The target, a nucleotidyltransferase domain-containing protein from Dyadobacter, offers a surface where greasy side chains lie right beside charged ones. A binder has to cover methionine, phenylalanine and isoleucine without stranding the neighboring lysines, arginine and aspartate away from water. Ours is a nanobody, numbered sequentially along the chain rather than by an antibody scheme, and every mutation is in the nanobody. All structures and binding effects here are inferred by computation, not observed in experiments.

Target sequence: MSNRKIPESVARLTEDFITHVDKLHGERLDKVILYGSYARGEERIDSDVDYLVILNDDEIRTFKEISNLSPVTFELSIQYSVSVSAIPVSKSKFMQEWSPLYHNVRNEGIVI

Starting nanobody: EVQLVESGGGLVQAGGSLRLSCVASGITISSASLAWYRQPPGNERDWVATIDGGETFYADSVKGRFTVSRDNAKNTLYLQMNSLEPEDTATYYCWDWDNDIWGQGTLVTVSS

This is the structural model for those sequences.
């Protein structure tokens, strides 16, 4: 994880995002991590705001969970005029598996 | 209150070995998800290794040279560092997943 702070430009968006995700998942929610260009301080005007949603479930149906998140990301994208992306993953999969995504989140991610 | 305190850093010659300690209070090491990070001078924090559920995971740059272990009786996490190289020079931190708590860090300097 990074020691960077959440960019001020997305502070309210991030607060709203975690509020919606907390309502959606309840106790299933472990944490939300901001990653990508906003986490690195390299964002451009057309950059996505990228969130990783960590769930306590041992296994998840990734496509189904993305579909469950779509209303939240769509609403917030309109409200804040940015593209909001959210990828759900179980804690165990994030901890145990290698991918370019998980590698980058481990290094650059900002915990919300 | 959760606290993590690193120790064991120092000056070591290239090819040498060093063992870092992270003493935890307010959590039980045996059930915690913990990581080692390092921050080279003038650079961002880099993920080094993770221990979760009795399993360990390593960054490619340290695989085969570094080993994470724990002593549950002392509530202490260890990082055994072997075959040290000048690029391993950094401040080393332990990090607790559940509470998002960092230790103060311990400096390792590897001289050629």
């Amino acid at each position: 994880m990074s020691n960077r702070k959440i960019p001020e430009s997305v502070a309210r968006l991030t607060e709203d995002f975690i509020t919606h995700v907390d309502k959606l998942h309840g106790e299933r929610l472990d944490k939300v991590i901001l990653y990508g260009s906003y986490a690195r301080g390299e964002e451009r005007i057309d950059s996505d705001v990228d969130y990783l949603v960590i769930l306590n479930d041992d296994e998840i149906r990734t496509f189904k969970e993305i579909s469950n998140l779509s209303p939240v990301t769509f609403e917030l994208s309109i409200q804040y005029s940015v593209s909001v992306s959210a990828i759900p993953v179980s804690k165990s999969k994030f901890m145990q598996e290698w991918s370019p995504l998980y590698h980058n989140v481990r290094n650059e991610g900002i915990v919300i | 209150e959760v606290q993590l305190v690193e120790s064991g850093g120092g000056l070591v010659q290239a090819g040498g070995s060093l063992r870092l300690s992270c003493v935890a209070s307010g959590i039980t090491i045996s059930s915690a998800s913990l990581a080692w990070y390092r921050q080279p001078p003038g650079n961002e924090r880099d993920w080094v290794a993770t221990i979760d559920g009795g399993e360990t995971f390593y960054a490619d740059s340290v695989k085969g040279r570094f080993t994470v272990s724990r002593d549950n009786a002392k509530n202490t996490l260890y990082l055994q560092m072997n075959s040290l190289e000048p690029e391993d020079t950094a401040t080393y931190y332990c990090w607790d997943w559940d509470n998002d708590i960092w230790g103060q860090g311990t400096l390792v300097t590897v001289s050629s």

At the outset, the nanobody's CDR3 lays Trp97 against the mixed patch around target Phe94 and Met95, while its framework residues Tyr37 and Trp102 rest on target Met1. Each mutant is made from, and compared with, the working design, meaning the best so far.

## Mutant 1: D100N

Asp100, in CDR3, lies against target Val111. With D100N the nanobody is predicted to bind better, and this becomes the working design. Asn100 keeps the same contact, so no new interaction explains the gain. A short, uncharged amide may simply sit more comfortably than a carboxylate beside a hydrophobic side chain.

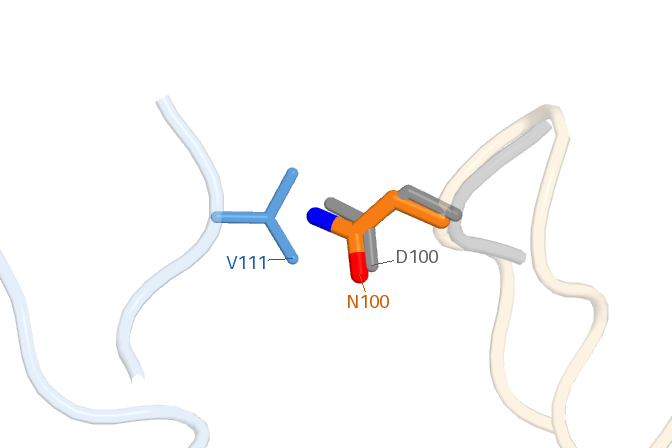
D100N beside target Val111, with the old side chain gray, the new one orange and target residues blue. In every panel, a dashed line is a polar contact in that particular model; the text follows the consensus of the predictions, so the two can differ.

## Mutant 2: W97F

Trp97 covers target Asp30, Lys31, Ile54, Lys91, Phe94 and Met95, hydrogen bonding to Asp30 and, through its backbone, to Lys31. After W97F, predicted binding is essentially unchanged, and the working design stays. Phe97 loses Lys31 and the hydrogen bonds but keeps the other packing. The pose shifts, with binder Tyr37 leaving target Met1 for the backbone of Met95. Aromatic coverage may matter more here than the indole's hydrogen bond.

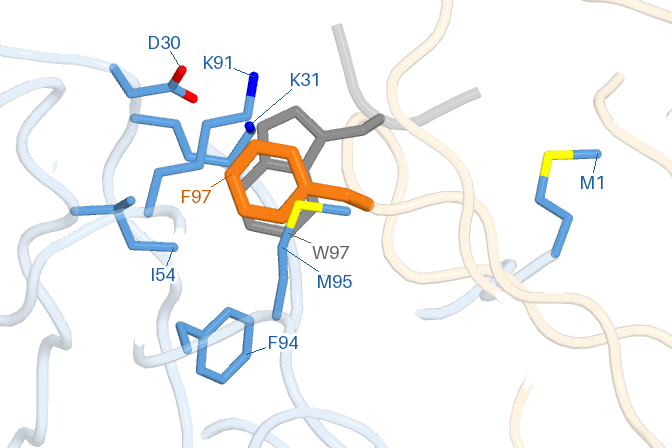
W97F among target Asp30, Lys31, Ile54, Lys91, Phe94 and Met95.

## Mutant 3: I101R

Ile101, in CDR3, has no consistent contact with the target. I101R leaves predicted binding about where it was and is not adopted. Arginine finds no steady partner either, and in this pose it probably faces solvent.

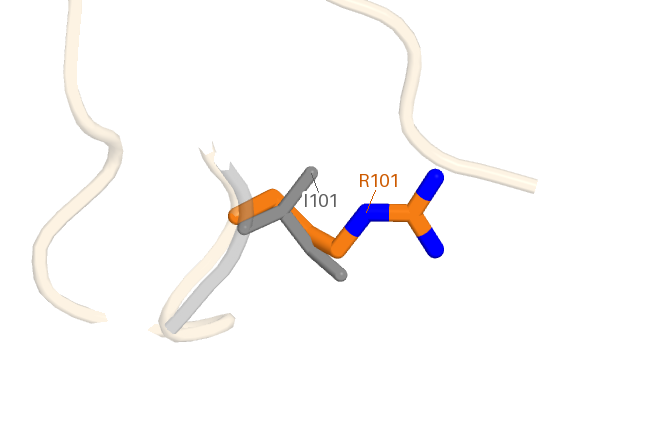
I101R, with no target residue near enough to draw.

## Mutant 4: S33D, T50M, W95F

Ser33 hydrogen bonds to target Lys91, Thr50 touches target Met95, and the binder's Trp95 rests on target Met1. Together, S33D, T50M and W95F are predicted to diminish binding sharply. The model cannot place the nanobody reliably, so there are no new contacts to read and no way to apportion the loss.

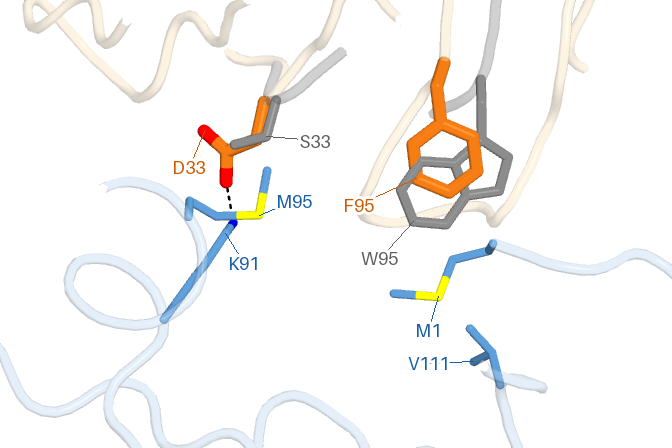
S33D and W95F with target Met1, Lys91, Met95 and Val111.

## Mutant 5: N100E

Asn100 sits against target Val111. The N100E mutant comes out behind in the prediction. Glu100 keeps that contact and forms a salt bridge with target Lys31, while binder Asp98 pairs with target Lys91. These look attractive, but exposed ion pairs may not repay the cost of stripping water from a carboxylate beside valine.

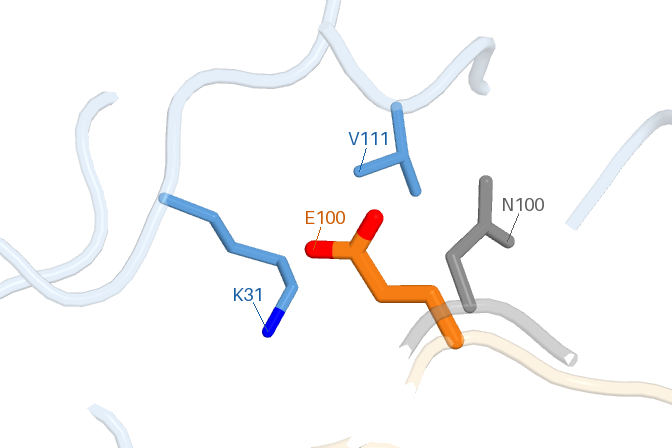
N100E with target Lys31 and Val111.

## Mutant 6: T50R

Thr50, in CDR2, leans on target Met95. T50R is predicted to bind worse. The pose shifts, and Arg50 keeps Met95 while hydrogen bonding to target Ser92 and Gln96. It also brings its positive charge close to target Lys91, and that repulsion plausibly outweighs the new bonds.

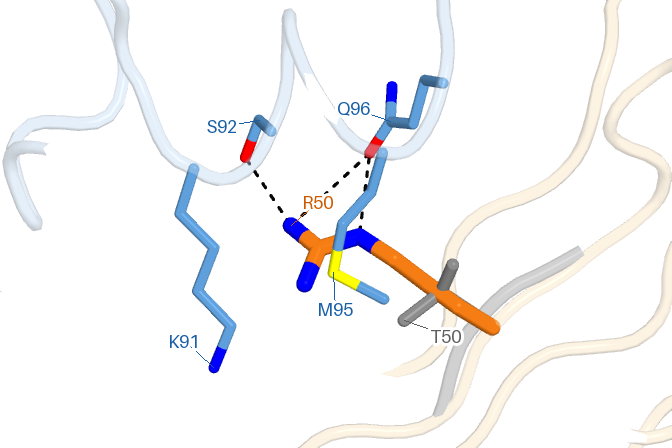
T50R near target Lys91, Ser92, Met95 and Gln96, with the old binder laid onto the new pose.

## Mutant 7: N100Q

N100Q lengthens the amide that touches target Val111 by one methylene. This mutant is far less likely to bind, by the model, and no dependable pose emerges. Glutamine is as neutral as asparagine, so charge cannot be the whole story at this position. Reach and geometry probably count too.

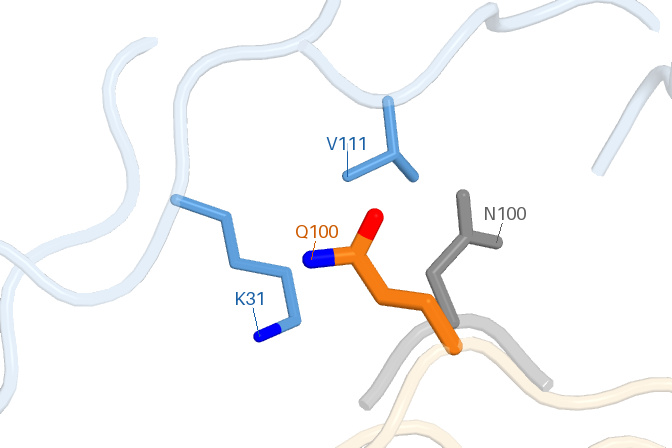
N100Q with target Lys31 and Val111.

## Mutant 8: D52Y, F57D, N100T

In CDR2, Asp52 forms a salt bridge with target Lys91, and Phe57 covers target Met95 and Gln96; in CDR3, Asn100 touches target Val111. With D52Y, F57D and N100T, predicted binding is reduced. Tyr52 spreads over target Lys91, Ser92, Met95 and Gln96, while Asp57 and Thr100 only graze the surface. The lost salt bridge is one suspect, but so is the loss of Asn100.

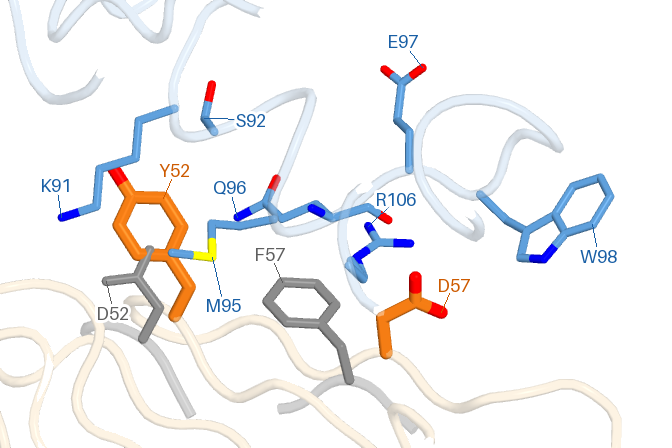
D52Y and F57D near target Lys91, Ser92, Met95, Gln96 and Trp98.

## Mutant 9: S33E, W95M, N100F

S33E, W95M and N100F replace the side chains that meet target Lys91, Met1 and Val111, respectively. The mutant is predicted to bind worse. In a shifted pose, Glu33 pairs with Lys91, and Phe100 reaches target Ile33, Phe94, Val105, Arg106 and Val111. The binder's new Met95 holds no lasting contact, and giving up tryptophan there may cost more than the additions return.

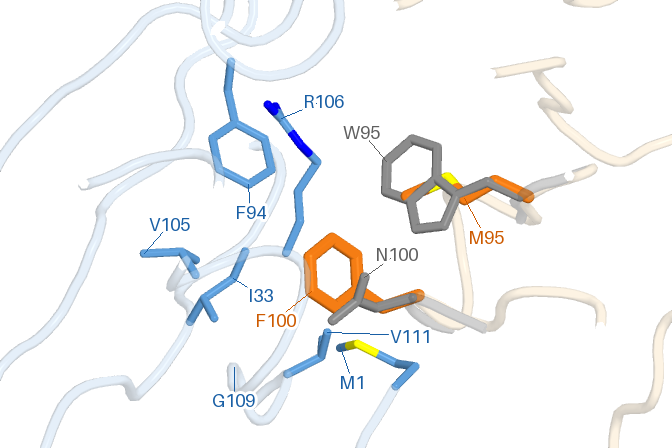
N100F and W95M near target Met1, Phe94, Val105, Arg106 and Val111, with the old binder laid onto the new pose.

## Mutant 10: T50V, F57Y, N100S

Thr50 and Phe57 share target Met95, Phe57 also touches Gln96, and Asn100 meets target Val111. T50V, F57Y and N100S together come out far behind in the prediction. Each looks conservative, yet no trustworthy pose remains to show which does the damage.

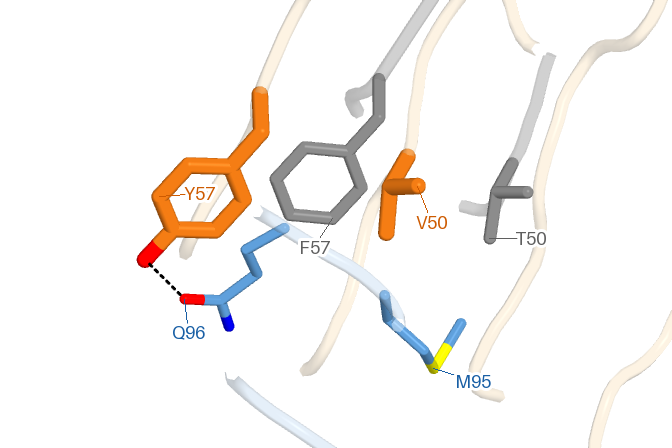
F57Y and T50V with target Met95 and Gln96.

## Mutant 11: W95Q

The binder's Trp95, at the base of CDR3, lies on target Met1. W95Q is predicted to diminish binding greatly, and the model no longer settles on a pose. This single mutation shows that the position matters. The broad indole may both supply hydrophobic surface and brace the loop, which a flexible amide would do poorly.

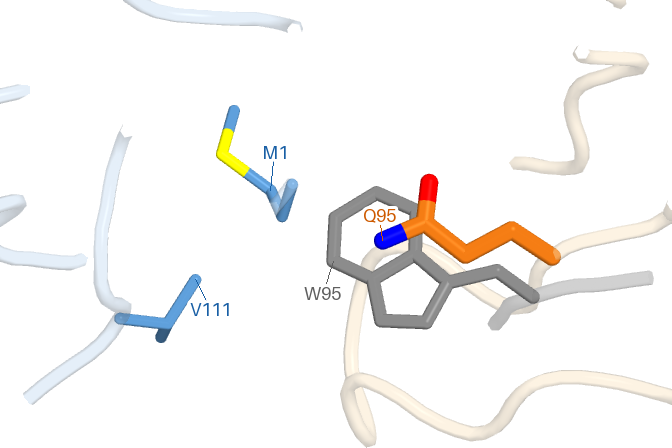
W95Q with target Met1 and Val111.

## Mutant 12: F57N, W97F, N100G

Phe57 covers target Met95 and Gln96, Trp97 fills the patch around target Phe94, and Asn100 touches target Val111. With F57N, W97F and N100G, the nanobody is less likely to bind, by the model. The pose shifts, Asn57 just brushes Gln96, Phe97 keeps the patch, and Gly100 makes a main-chain hydrogen bond with target Met1. W97F was neutral alone, so suspicion falls on the other mutations or their combination.

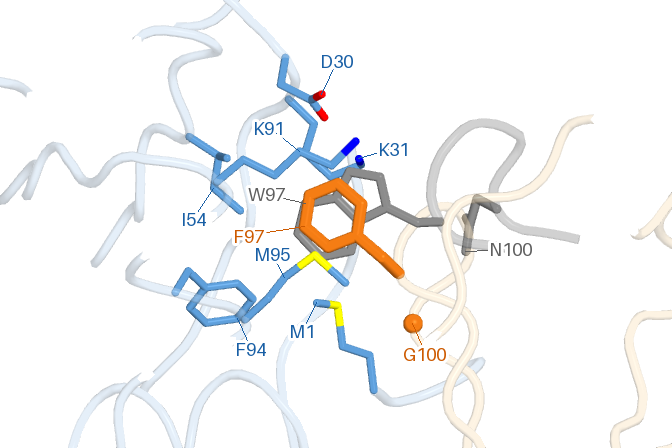
W97F and N100G with target Met1, Asp30, Ile54, Phe94 and Met95.

## Mutant 13: T50R, D52N, D98I

Thr50 touches target Met95, Asp52 pairs with target Lys91, and Asp98 sits near the like charge of target Asp30. Predicted binding is greatly reduced by T50R, D52N and D98I, and the placement becomes uncertain. Adding an arginine near Lys91 while removing that lysine's acidic partner could compound the repulsion. The effect of D98I cannot be separated out.

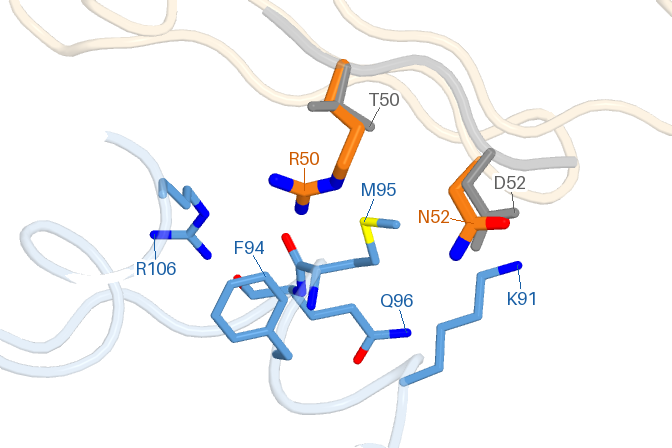
T50R and D52N near target Lys91, Met95 and Gln96, with the mutant laid onto the earlier design's pose.

## Mutant 14: D52Y, F57Y, W97D

D52Y, F57Y and W97D change the partner of target Lys91, the ring on target Met95 and Gln96, and the ring over the Phe94 patch. The mutant is predicted to bind far worse, with no reliable pose. Aspartate seems especially ill suited to position 97, where it would face hydrophobic residues and target Asp30, though it is not tested alone.

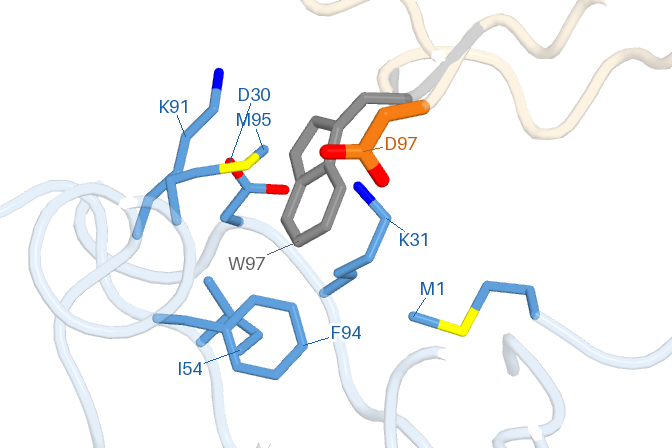
W97D near target Asp30, Ile54, Phe94 and Met95, with the mutant laid onto the earlier design's pose.

## Mutant 15: F57N, W97F, I101R

Phe57 lies on target Met95 and Gln96, Trp97 occupies the Phe94 patch, and Ile101 has no regular partner. Combining F57N, W97F and I101R is predicted to boost binding, and this becomes the working design. The pose shifts: Phe97 holds the patch, Arg101 hydrogen bonds to target Asn3, and Asn57 only skims Gln96. Binder Tyr37 leaves target Met1 and bonds to Arg106 and the backbone of Met95.

W97F and I101R were each neutral alone, so perhaps the shift gives the arginine a partner it previously lacked. F57N is never isolated and may contribute too. Mutant 12 shares F57N and W97F, which suggests that Asn100, Arg101 or both make the difference.

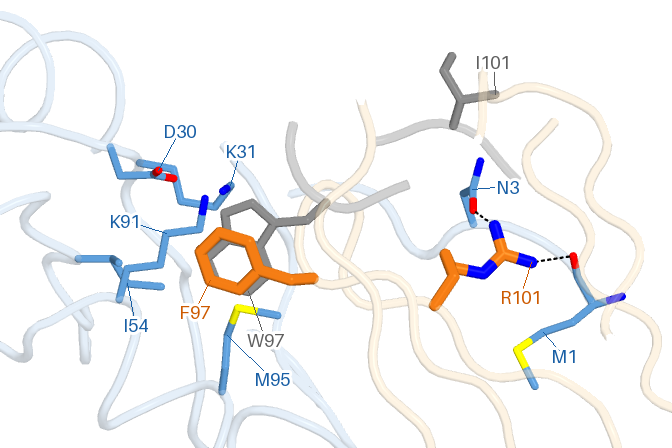
W97F and I101R with target Asn3, Asp30, Ile54, Lys91 and Met95.

## Mutant 16: S33D, L34F, R101L

Ser33 now hydrogen bonds to target Lys91 and touches Met95, Leu34 grazes that same methionine, and Arg101 bonds to target Asn3. S33D, L34F and R101L put the mutant far behind in the prediction. Asp33 gains a salt bridge with Lys91, Phe34 remains peripheral, and Leu101 loses the bond to Asn3. That lost bond may contribute, as may the bulkier residue at 34.

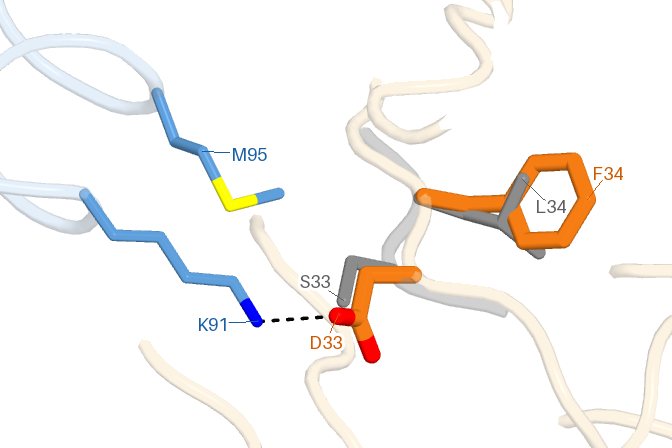
S33D and L34F with target Lys91 and Met95.

## Mutant 17: L34Y

Leu34, in CDR1, makes only glancing contact with target Met95. L34Y is predicted to bind much worse. Tyr34 touches just as lightly, and binder Asp98 even gains a salt bridge with target Lys31, so the contacts do not explain the drop. This position usually points into a nanobody's core, where a large ring could disturb the loops. The same might apply to L34F.

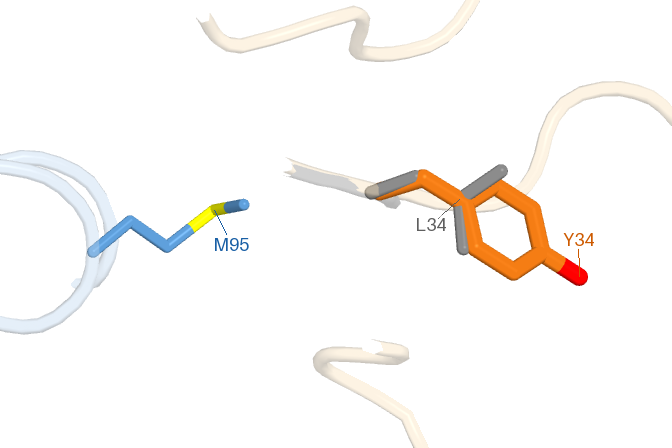
L34Y beside target Met95.

## Mutant 18: N57S, F97Y, R101I

Asn57 brushes target Gln96, Phe97 covers the Phe94 patch, and Arg101 bonds to target Asn3. With N57S, F97Y and R101I, predicted binding is reduced. Ser57 stays marginal, Tyr97 restores hydrogen bonds to target Asp30 and Lys31, and Ile101 trades Asn3 for packing on target Met1. The result fits a useful role for Arg101 without establishing one.

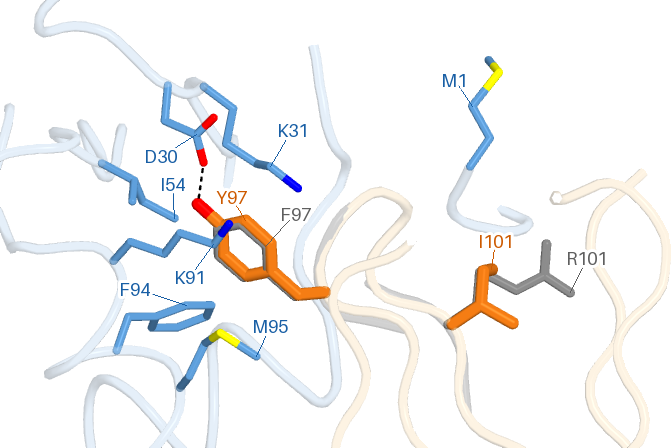
F97Y and R101I with target Met1, Asp30, Lys31, Phe94 and Met95.

## Mutant 19: D52L, F97V, N100S

Asp52 pairs with target Lys91, and Phe97 covers the hydrophobic patch. Asn100 now rests on target Arg106 and hydrogen bonds to the backbone of Val105 and Gly109. D52L, F97V and N100S make the nanobody far less likely to bind, by the model, and leave its pose unresolved. Losing an ion pair, a ring and an amide at once probably removes too much.

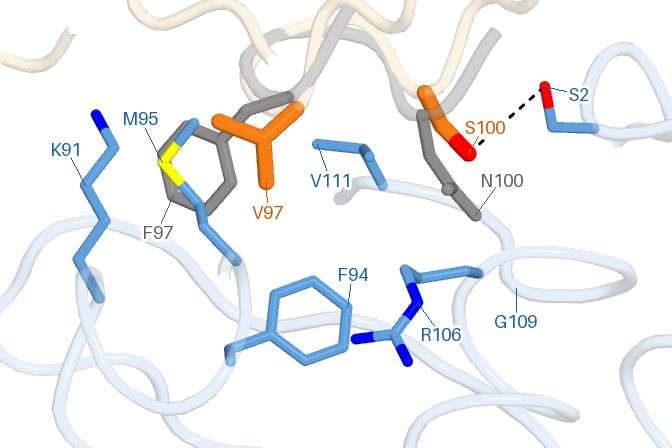
F97V and N100S near target Phe94, Met95, Arg106, Gly109 and Val111.

## What the predictions favor

The best design overall is mutant 15, carrying F57N, W97F, D100N and I101R. It is predicted to bind far better than the start, with a confidently modelled interface.

Final nanobody: EVQLVESGGGLVQAGGSLRLSCVASGITISSASLAWYRQPPGNERDWVATIDGGETNYADSVKGRFTVSRDNAKNTLYLQMNSLEPEDTATYYCWDFDNNRWGQGTLVTVSS

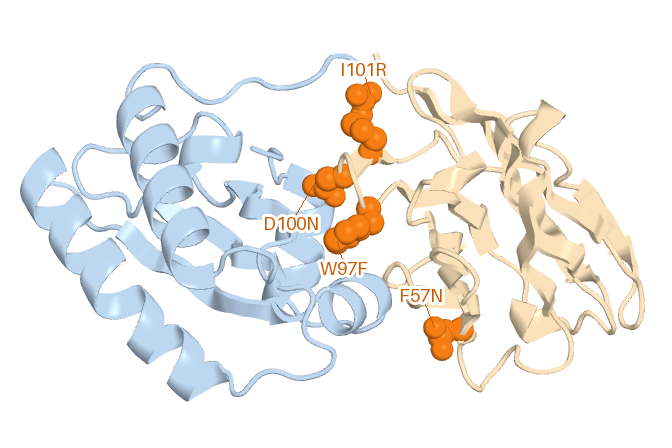
The final complex, with the target pale blue, the nanobody pale orange and the side chains that differ from the start as orange spheres.

The predictions favor an aromatic center. Phenylalanine or tryptophan at binder position 97 covers target Ile54, Phe94 and Met95, and in the final pose binder Trp95 lies against target Phe94, Met95 and Arg106. The framework helps, with Tyr37 and Trp102 engaging target Arg106, Trp47 meeting Gln96, and Glu44 meeting Trp98.

Around that center, the model prefers precisely placed polar groups. Asparagine is the best residue tried at binder position 100, where it ends up bonding to the target's backbone. Binder Ser33 and Asp52 attend to target Lys91, and Arg101 reaches target Asn3, although the evidence for these comes from combined mutations. Position 57 can do without a ring in the final design.

The changes to avoid are arginine at 50, near target Lys91, a longer or acidic side chain at 100, a large ring at 34, and nonaromatic residues at 95 or 97. Extra salt bridges are a poor guide on this surface, since several mutants gain them and still come out behind in the prediction.